# Fitting a minibinder to a halobacterial protein surface

A protein surface that mixes oily side chains, charges and exposed backbone poses a chemical problem: a binder must displace water from it and compensate for every polar group it buries. Here the surface belongs to the bacterio-opsin activator HTH domain protein from Halobacteria, and the binder is a 64-residue helical miniprotein.

Target sequence, possibly a single domain: MRYLEVTLQRPPAEQHPMHRFIVEHEGYTASRLLYGHQYGDEYAMLFYIDGPRLPYEPALEDAPTVLDYELAPCRDDSFYLYVRESLTGADRTFVDAVEQPGLIIIPPVEFRADGTIRLAAVGPDEAIQTAVDDVADTARVDVRSVGEYCAGRIDARVDLTRRQFEAVSAAVDCGYYRATRNGSLEDVAERLDCSSGTAGELLRRAERTVMAGVVDGGPF

Starting binder: MRRFGSGSSSREARELRRSALRNFVSFHRVAERIAETGDPSPAALDRLAYYYNQFFMDAHRALS

Every structure and effect here is computed rather than measured, from comparisons of predicted interfaces. Each mutant is made from the working design, the best binder so far, and judged against it.

## 1. Position 28

Q: Which word fits predicted binding after H to E at position 28: stronger or weaker?

A: Weaker. The mutation puts a negative charge on the binder's first helix. Neither version can be placed reliably on the target, so contacts cannot explain the loss. We keep the starting design.

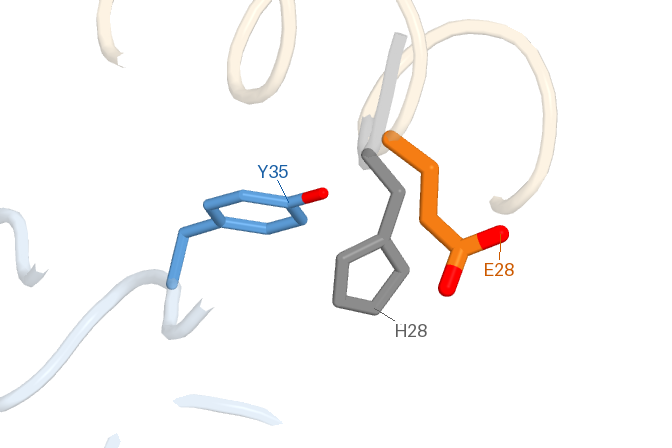
H to E at position 28 near target Y35, with the old side chain gray, the new one orange and the target blue. Only one of the repeated predictions is pictured each time, with dashes for its possible hydrogen bonds; a bond that most other predictions lack is treated as absent in the text.

## 2. Position 45

Q: What is your best estimate: does L to K at position 45 strengthen, weaken or preserve binding?

A: Strengthens, by this prediction. The binder now has a credible placement, with its second-helix K45 just grazing target Y35 and L103. Lysine may suit a partly wet edge better than leucine, though such faint contacts explain little. K45 enters the working design.

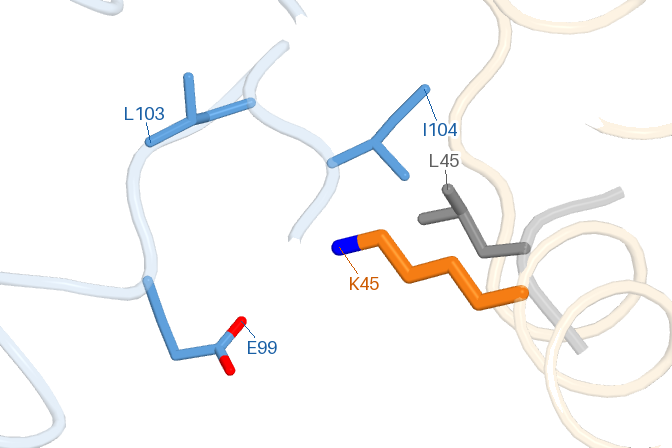
L to K at position 45, with target E99, L103 and I104.

## 3. Positions 52 and 63

Q: Suppose we have Y to L at position 52 and L to Y at position 63. Is this a poorer binder?

A: Yes, a far poorer one in the prediction. Beforehand, binder Y52 lies against target L34, P107, P108 and I154, and binder L63 against target M211 and V215. Afterwards, no placement is dependable. Leucine may underfill the first site, or tyrosine may crowd the second. We keep neither.

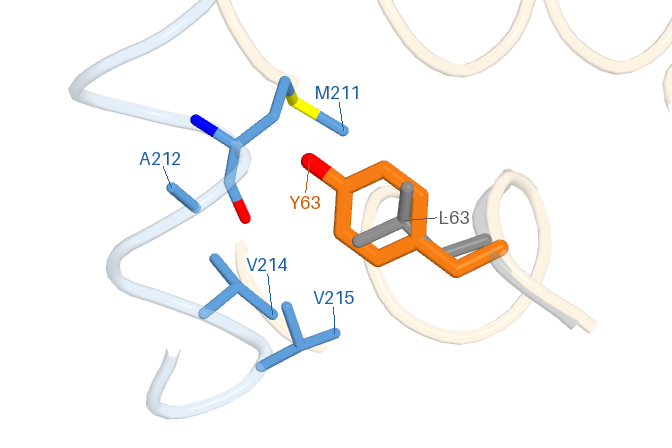
L to Y at position 63, with target M211, V214 and V215.

## 4. Positions 29 and 52

Q: Does R to K at position 29, with Y to I at position 52, strengthen the binder's hold?

A: No, predicted binding gets much weaker. In the working design, R29 forms a salt bridge with target D173, and Y52 covers the patch around target P107. The mutant docks uncertainly. Both aliphatic replacements for Y52 accompany large losses, suggesting that its ring matters, but neither is tested alone. Both mutations are dropped.

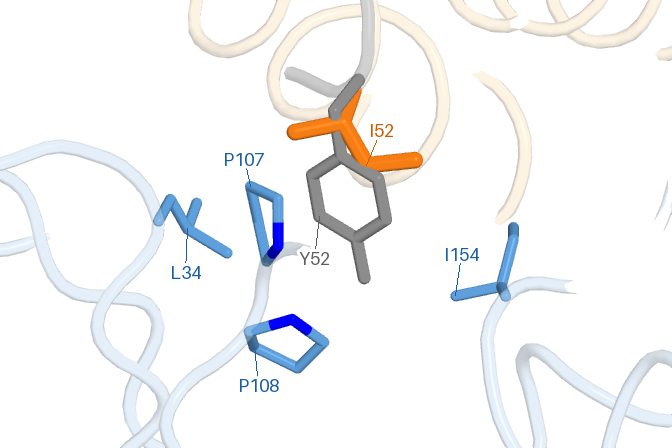
Y to I at position 52, with target L34, P107, P108 and I154.

## 5. Positions 24 and 49

Q: How do F to Y at position 24 and A to S at position 49 alter the interaction?

A: The modelled interaction is enhanced. Each mutation adds a hydroxyl. Binder Y24 keeps target V158, L160, F165 and V210 but leaves G152 and I154, while binder F27 and H28 take up contact with that isoleucine. Binder S49 meets target Y35, as alanine does. Repacking along the first helix may help, but we cannot divide the credit. Both carry forward.

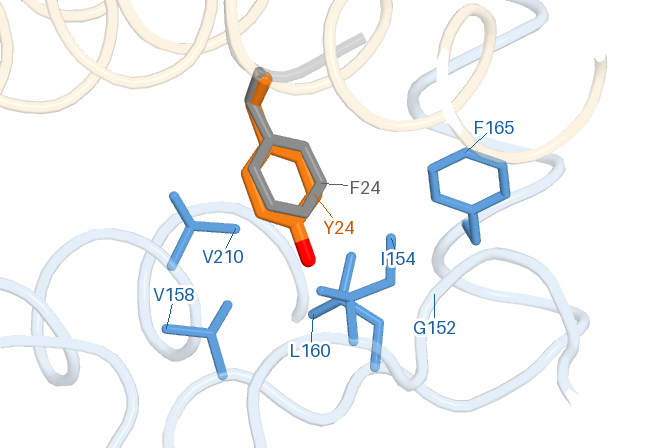
F to Y at position 24, with target I154, V158, L160, F165 and V210.

## 6. Position 56

Q: Stronger or weaker: which describes predicted binding with F to H at position 56?

A: Weaker, by a wide margin. Binder F56 spans target Y48 and V214, whereas histidine reaches only Y48. A smaller, more polar ring probably covers this hydrophobic surface poorly. F56 stays.

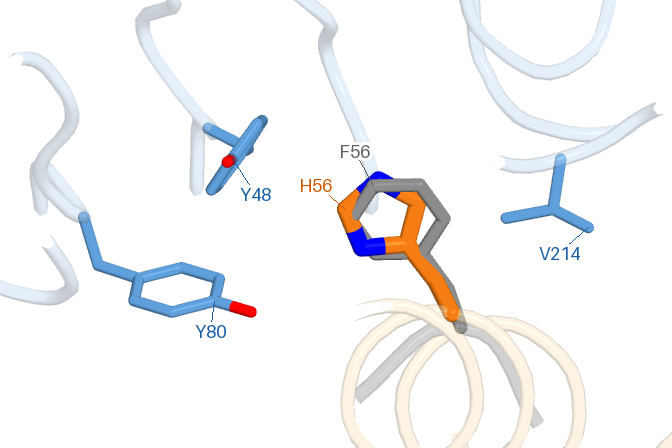
F to H at position 56, with target Y48, Y80 and V214.

## 7. Position 29

Q: Would you estimate that R to L at position 29 strengthens, weakens or preserves binding?

A: Greatly weakens, by this computed estimate. Leucine cannot make arginine's salt bridge to target D173, and the binder loses its well-defined placement. This mutation comes alone, so we have better grounds to infer that the charge pair matters. We retain R29.

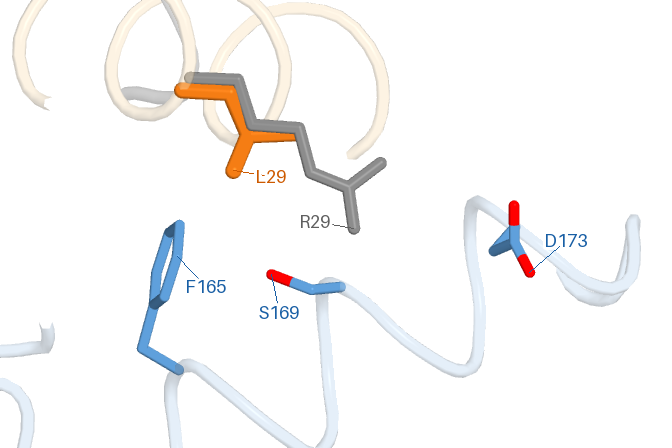
R to L at position 29, with target F165, S169 and D173.

## 8. Position 48

Q: Imagine L to I at position 48. Does the binder become poorer?

A: No, it is predicted to be about as good as before. Binder L48 skims target I104, I105 and I106, while isoleucine rests more firmly on I104. Moving the branch point preserves size and oiliness, which may be why so little changes. The working design keeps L48.

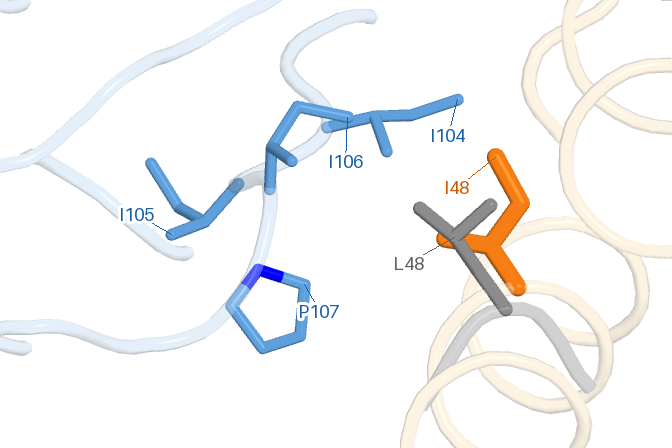
L to I at position 48, with target I104, I105 and I106.

## 9. Position 15

Q: Does E to S at position 15 tighten the hold on the target?

A: No, modelled binding stays roughly where it is. Binder E15 touches target A179, while the shorter serine finds no lasting partner. That contact appears dispensable. The mutation is not adopted.

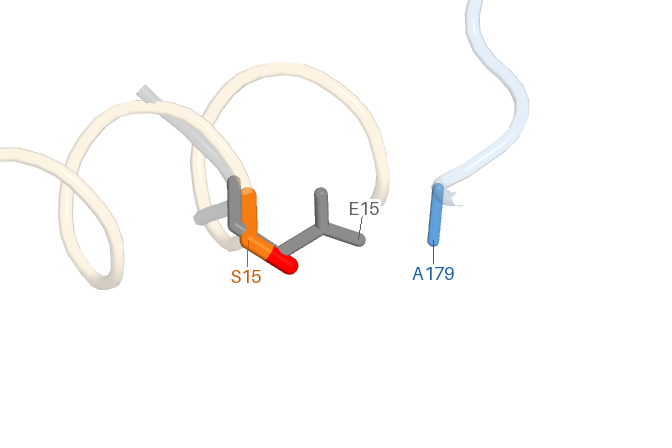
E to S at position 15, with target A179.

## 10. Position 57

Q: Can you state how M to E at position 57 alters the interaction?

A: The predicted interaction is diminished. Binder M57 lies against target Y80, which glutamate hardly reaches. Methionine's flexible, polarizable side chain suits an aromatic ring, whereas a carboxylate probably prefers water. M57 remains.

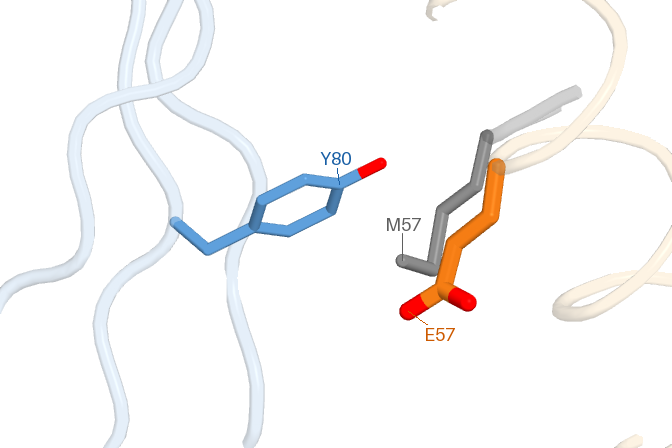
M to E at position 57, with target Y80.

## 11. Position 53

Q: Which word would you pick for computed binding after N to P at position 53: stronger or weaker?

A: Stronger. Binder N53 only brushes target L34, Y35 and L46, while proline settles against Y35. Further along, binder H60 gains hydrogen bonds to target D76 and Y80, although a few contacts elsewhere disappear. Proline lacks a backbone NH and usually disrupts helices, but here a bend may improve the fit. P53 joins the working design.

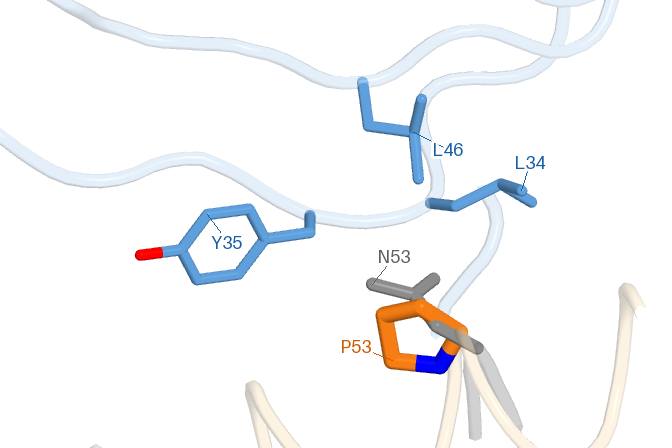
N to P at position 53, with target L34, Y35 and L46.

## 12. Positions 32 and 55

Q: At your best estimate, do E to M at position 32 and F to Y at position 55 strengthen, weaken or preserve binding?

A: They strengthen it, by this prediction. Binder E32 meets only target A151, while methionine also reaches Y149, I154 and F165. Binder Y55 preserves phenylalanine's contacts with target V210 and V214 and adds a hydrogen bond to the V210 backbone. Wider hydrophobic burial, the new bond or both could be responsible. We carry both forward.

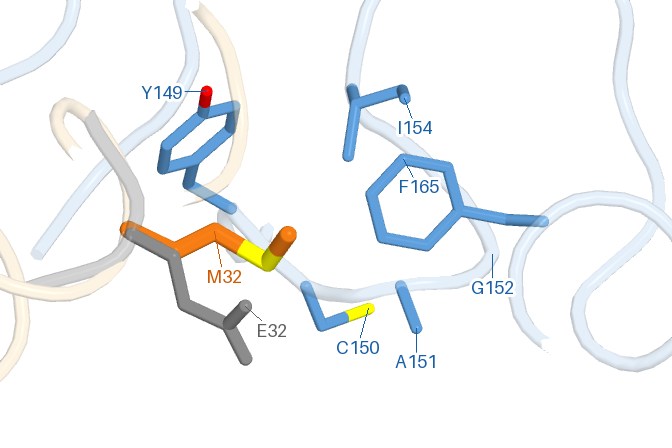
E to M at position 32, with target Y149, A151, I154 and F165.

## 13. Position 5

Q: Suppose G to L at position 5 is present. Is the binder poorer for it?

A: No, expected binding is about the same. Neither residue in this binder loop makes a persistent target contact, so leucine seems to have nothing to cover. G5 stays.

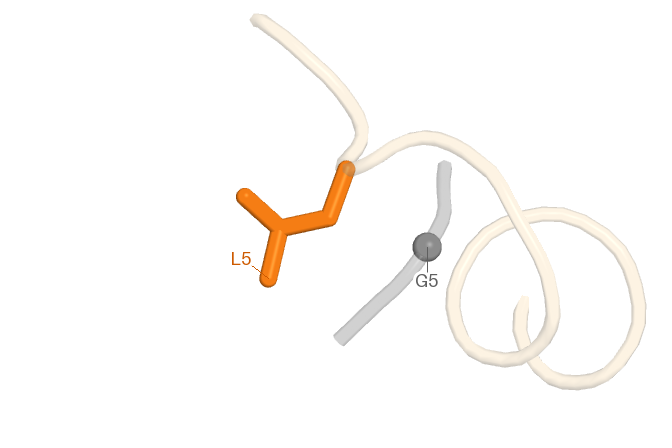
G to L at position 5, with no target residue close enough to draw.

## 14. Position 18

Q: Does R to Y at position 18 strengthen the binder's grip?

A: No, predicted binding hardly moves. Binder R18 rests on target Y177, close to the like-charged target R181. Tyrosine removes that pairing and touches target Y177 and R178, but binder L21 loses target M211. Gains and losses may cancel. We keep R18.

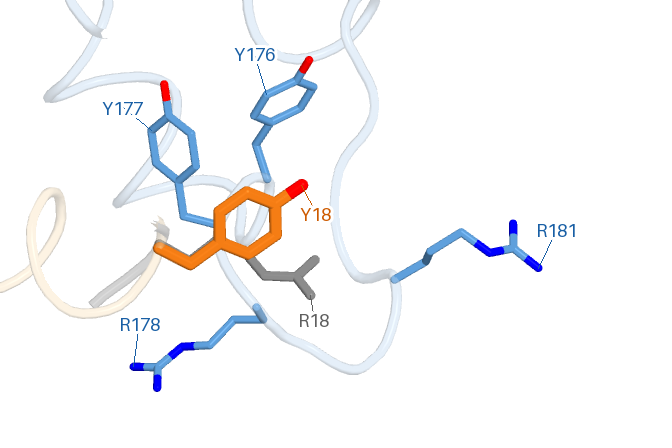
R to Y at position 18, with target Y177, R178 and R181.

## 15. Positions 21 and 28

Q: What do L to I at position 21 and H to I at position 28 do to the interaction?

A: They leave the computed interaction essentially unaltered. Binder I21 keeps target Y177, E207 and V210 but loses M211. Binder I28 keeps target I154 and F165 but gives up I106 and the hydrogen bond to Y149. New contacts from binder P40 and K45 to target I104 may compensate. Neither mutation is retained.

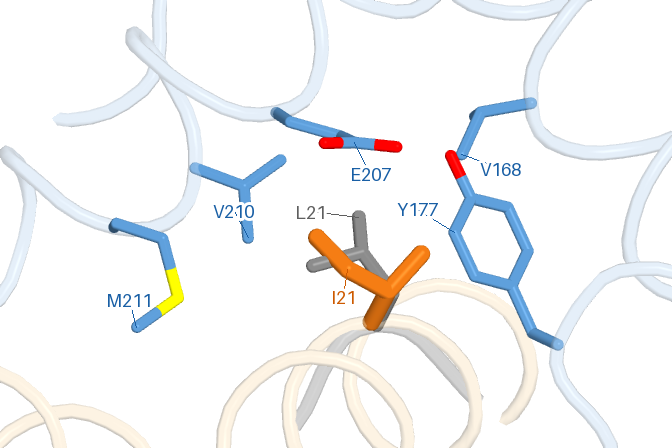
L to I at position 21, with target Y177, E207, V210 and M211.

## 16. Position 18

Q: With R to N at position 18, is predicted binding stronger or weaker?

A: Neither; about equal. Asparagine still touches target Y177 and removes the positive charge near target R181, while binder L21 again loses target M211. Two neutral replacements bring no benefit, suggesting that the repulsion costs little. R18 stays.

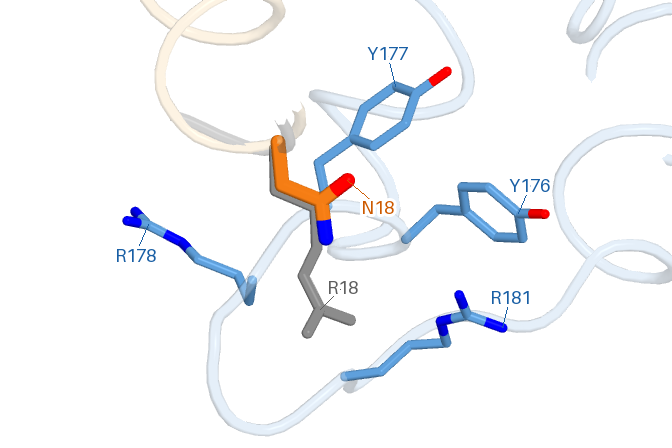
R to N at position 18, with target Y177, R178 and R181.

## What this target wants

The best design is the mutant from trial 12, predicted to bind far better than the start and with a confidently modelled interface. It differs from the starting binder at Y24, M32, K45, S49, P53 and Y55.

Final binder: MRRFGSGSSSREARELRRSALRNYVSFHRVAMRIAETGDPSPAAKDRLSYYYPQYFMDAHRALS

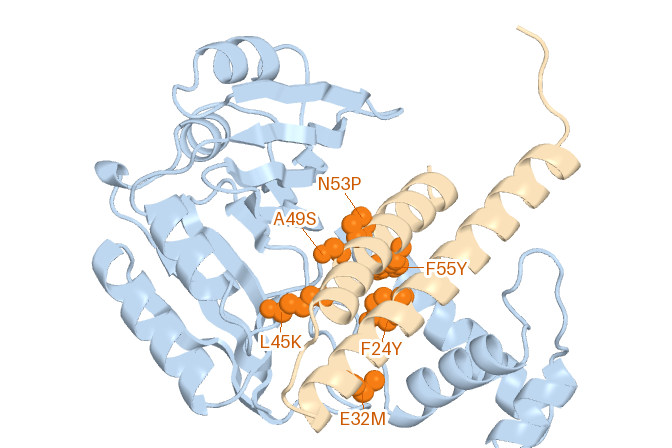
The final complex, with the target pale blue, the binder pale orange and side chains that differ from the start as orange spheres.

The predictions favor broad nonpolar coverage from both binder helices, supported by well-placed polar groups. On the first helix, they favor arginine at position 29, opposite target D173. They also favor tyrosine at 24 and methionine at 32 around target I154, though each arrives with a partner mutation.

On the second helix, they favor phenylalanine at 56 and methionine at 57 against the target's Y48 and Y80 patch, and proline at 53 near target Y35. Lysine suits position 45, where it ends up hydrogen bonded to the backbone of target Q100 and L103. Tyrosines at 52 and 55 combine packing with bonds to the backbone of target P107 and V210, respectively, although their support, like that for serine at 49, comes from paired mutations.

Binder positions 5, 15, 18 and 48 tolerate the replacements tried, as do 21 and 28 when both become isoleucine. The predictions argue against glutamate at 28 or 57, histidine at 56, leucine at 29 and, less certainly, giving up the aromatic ring at 52.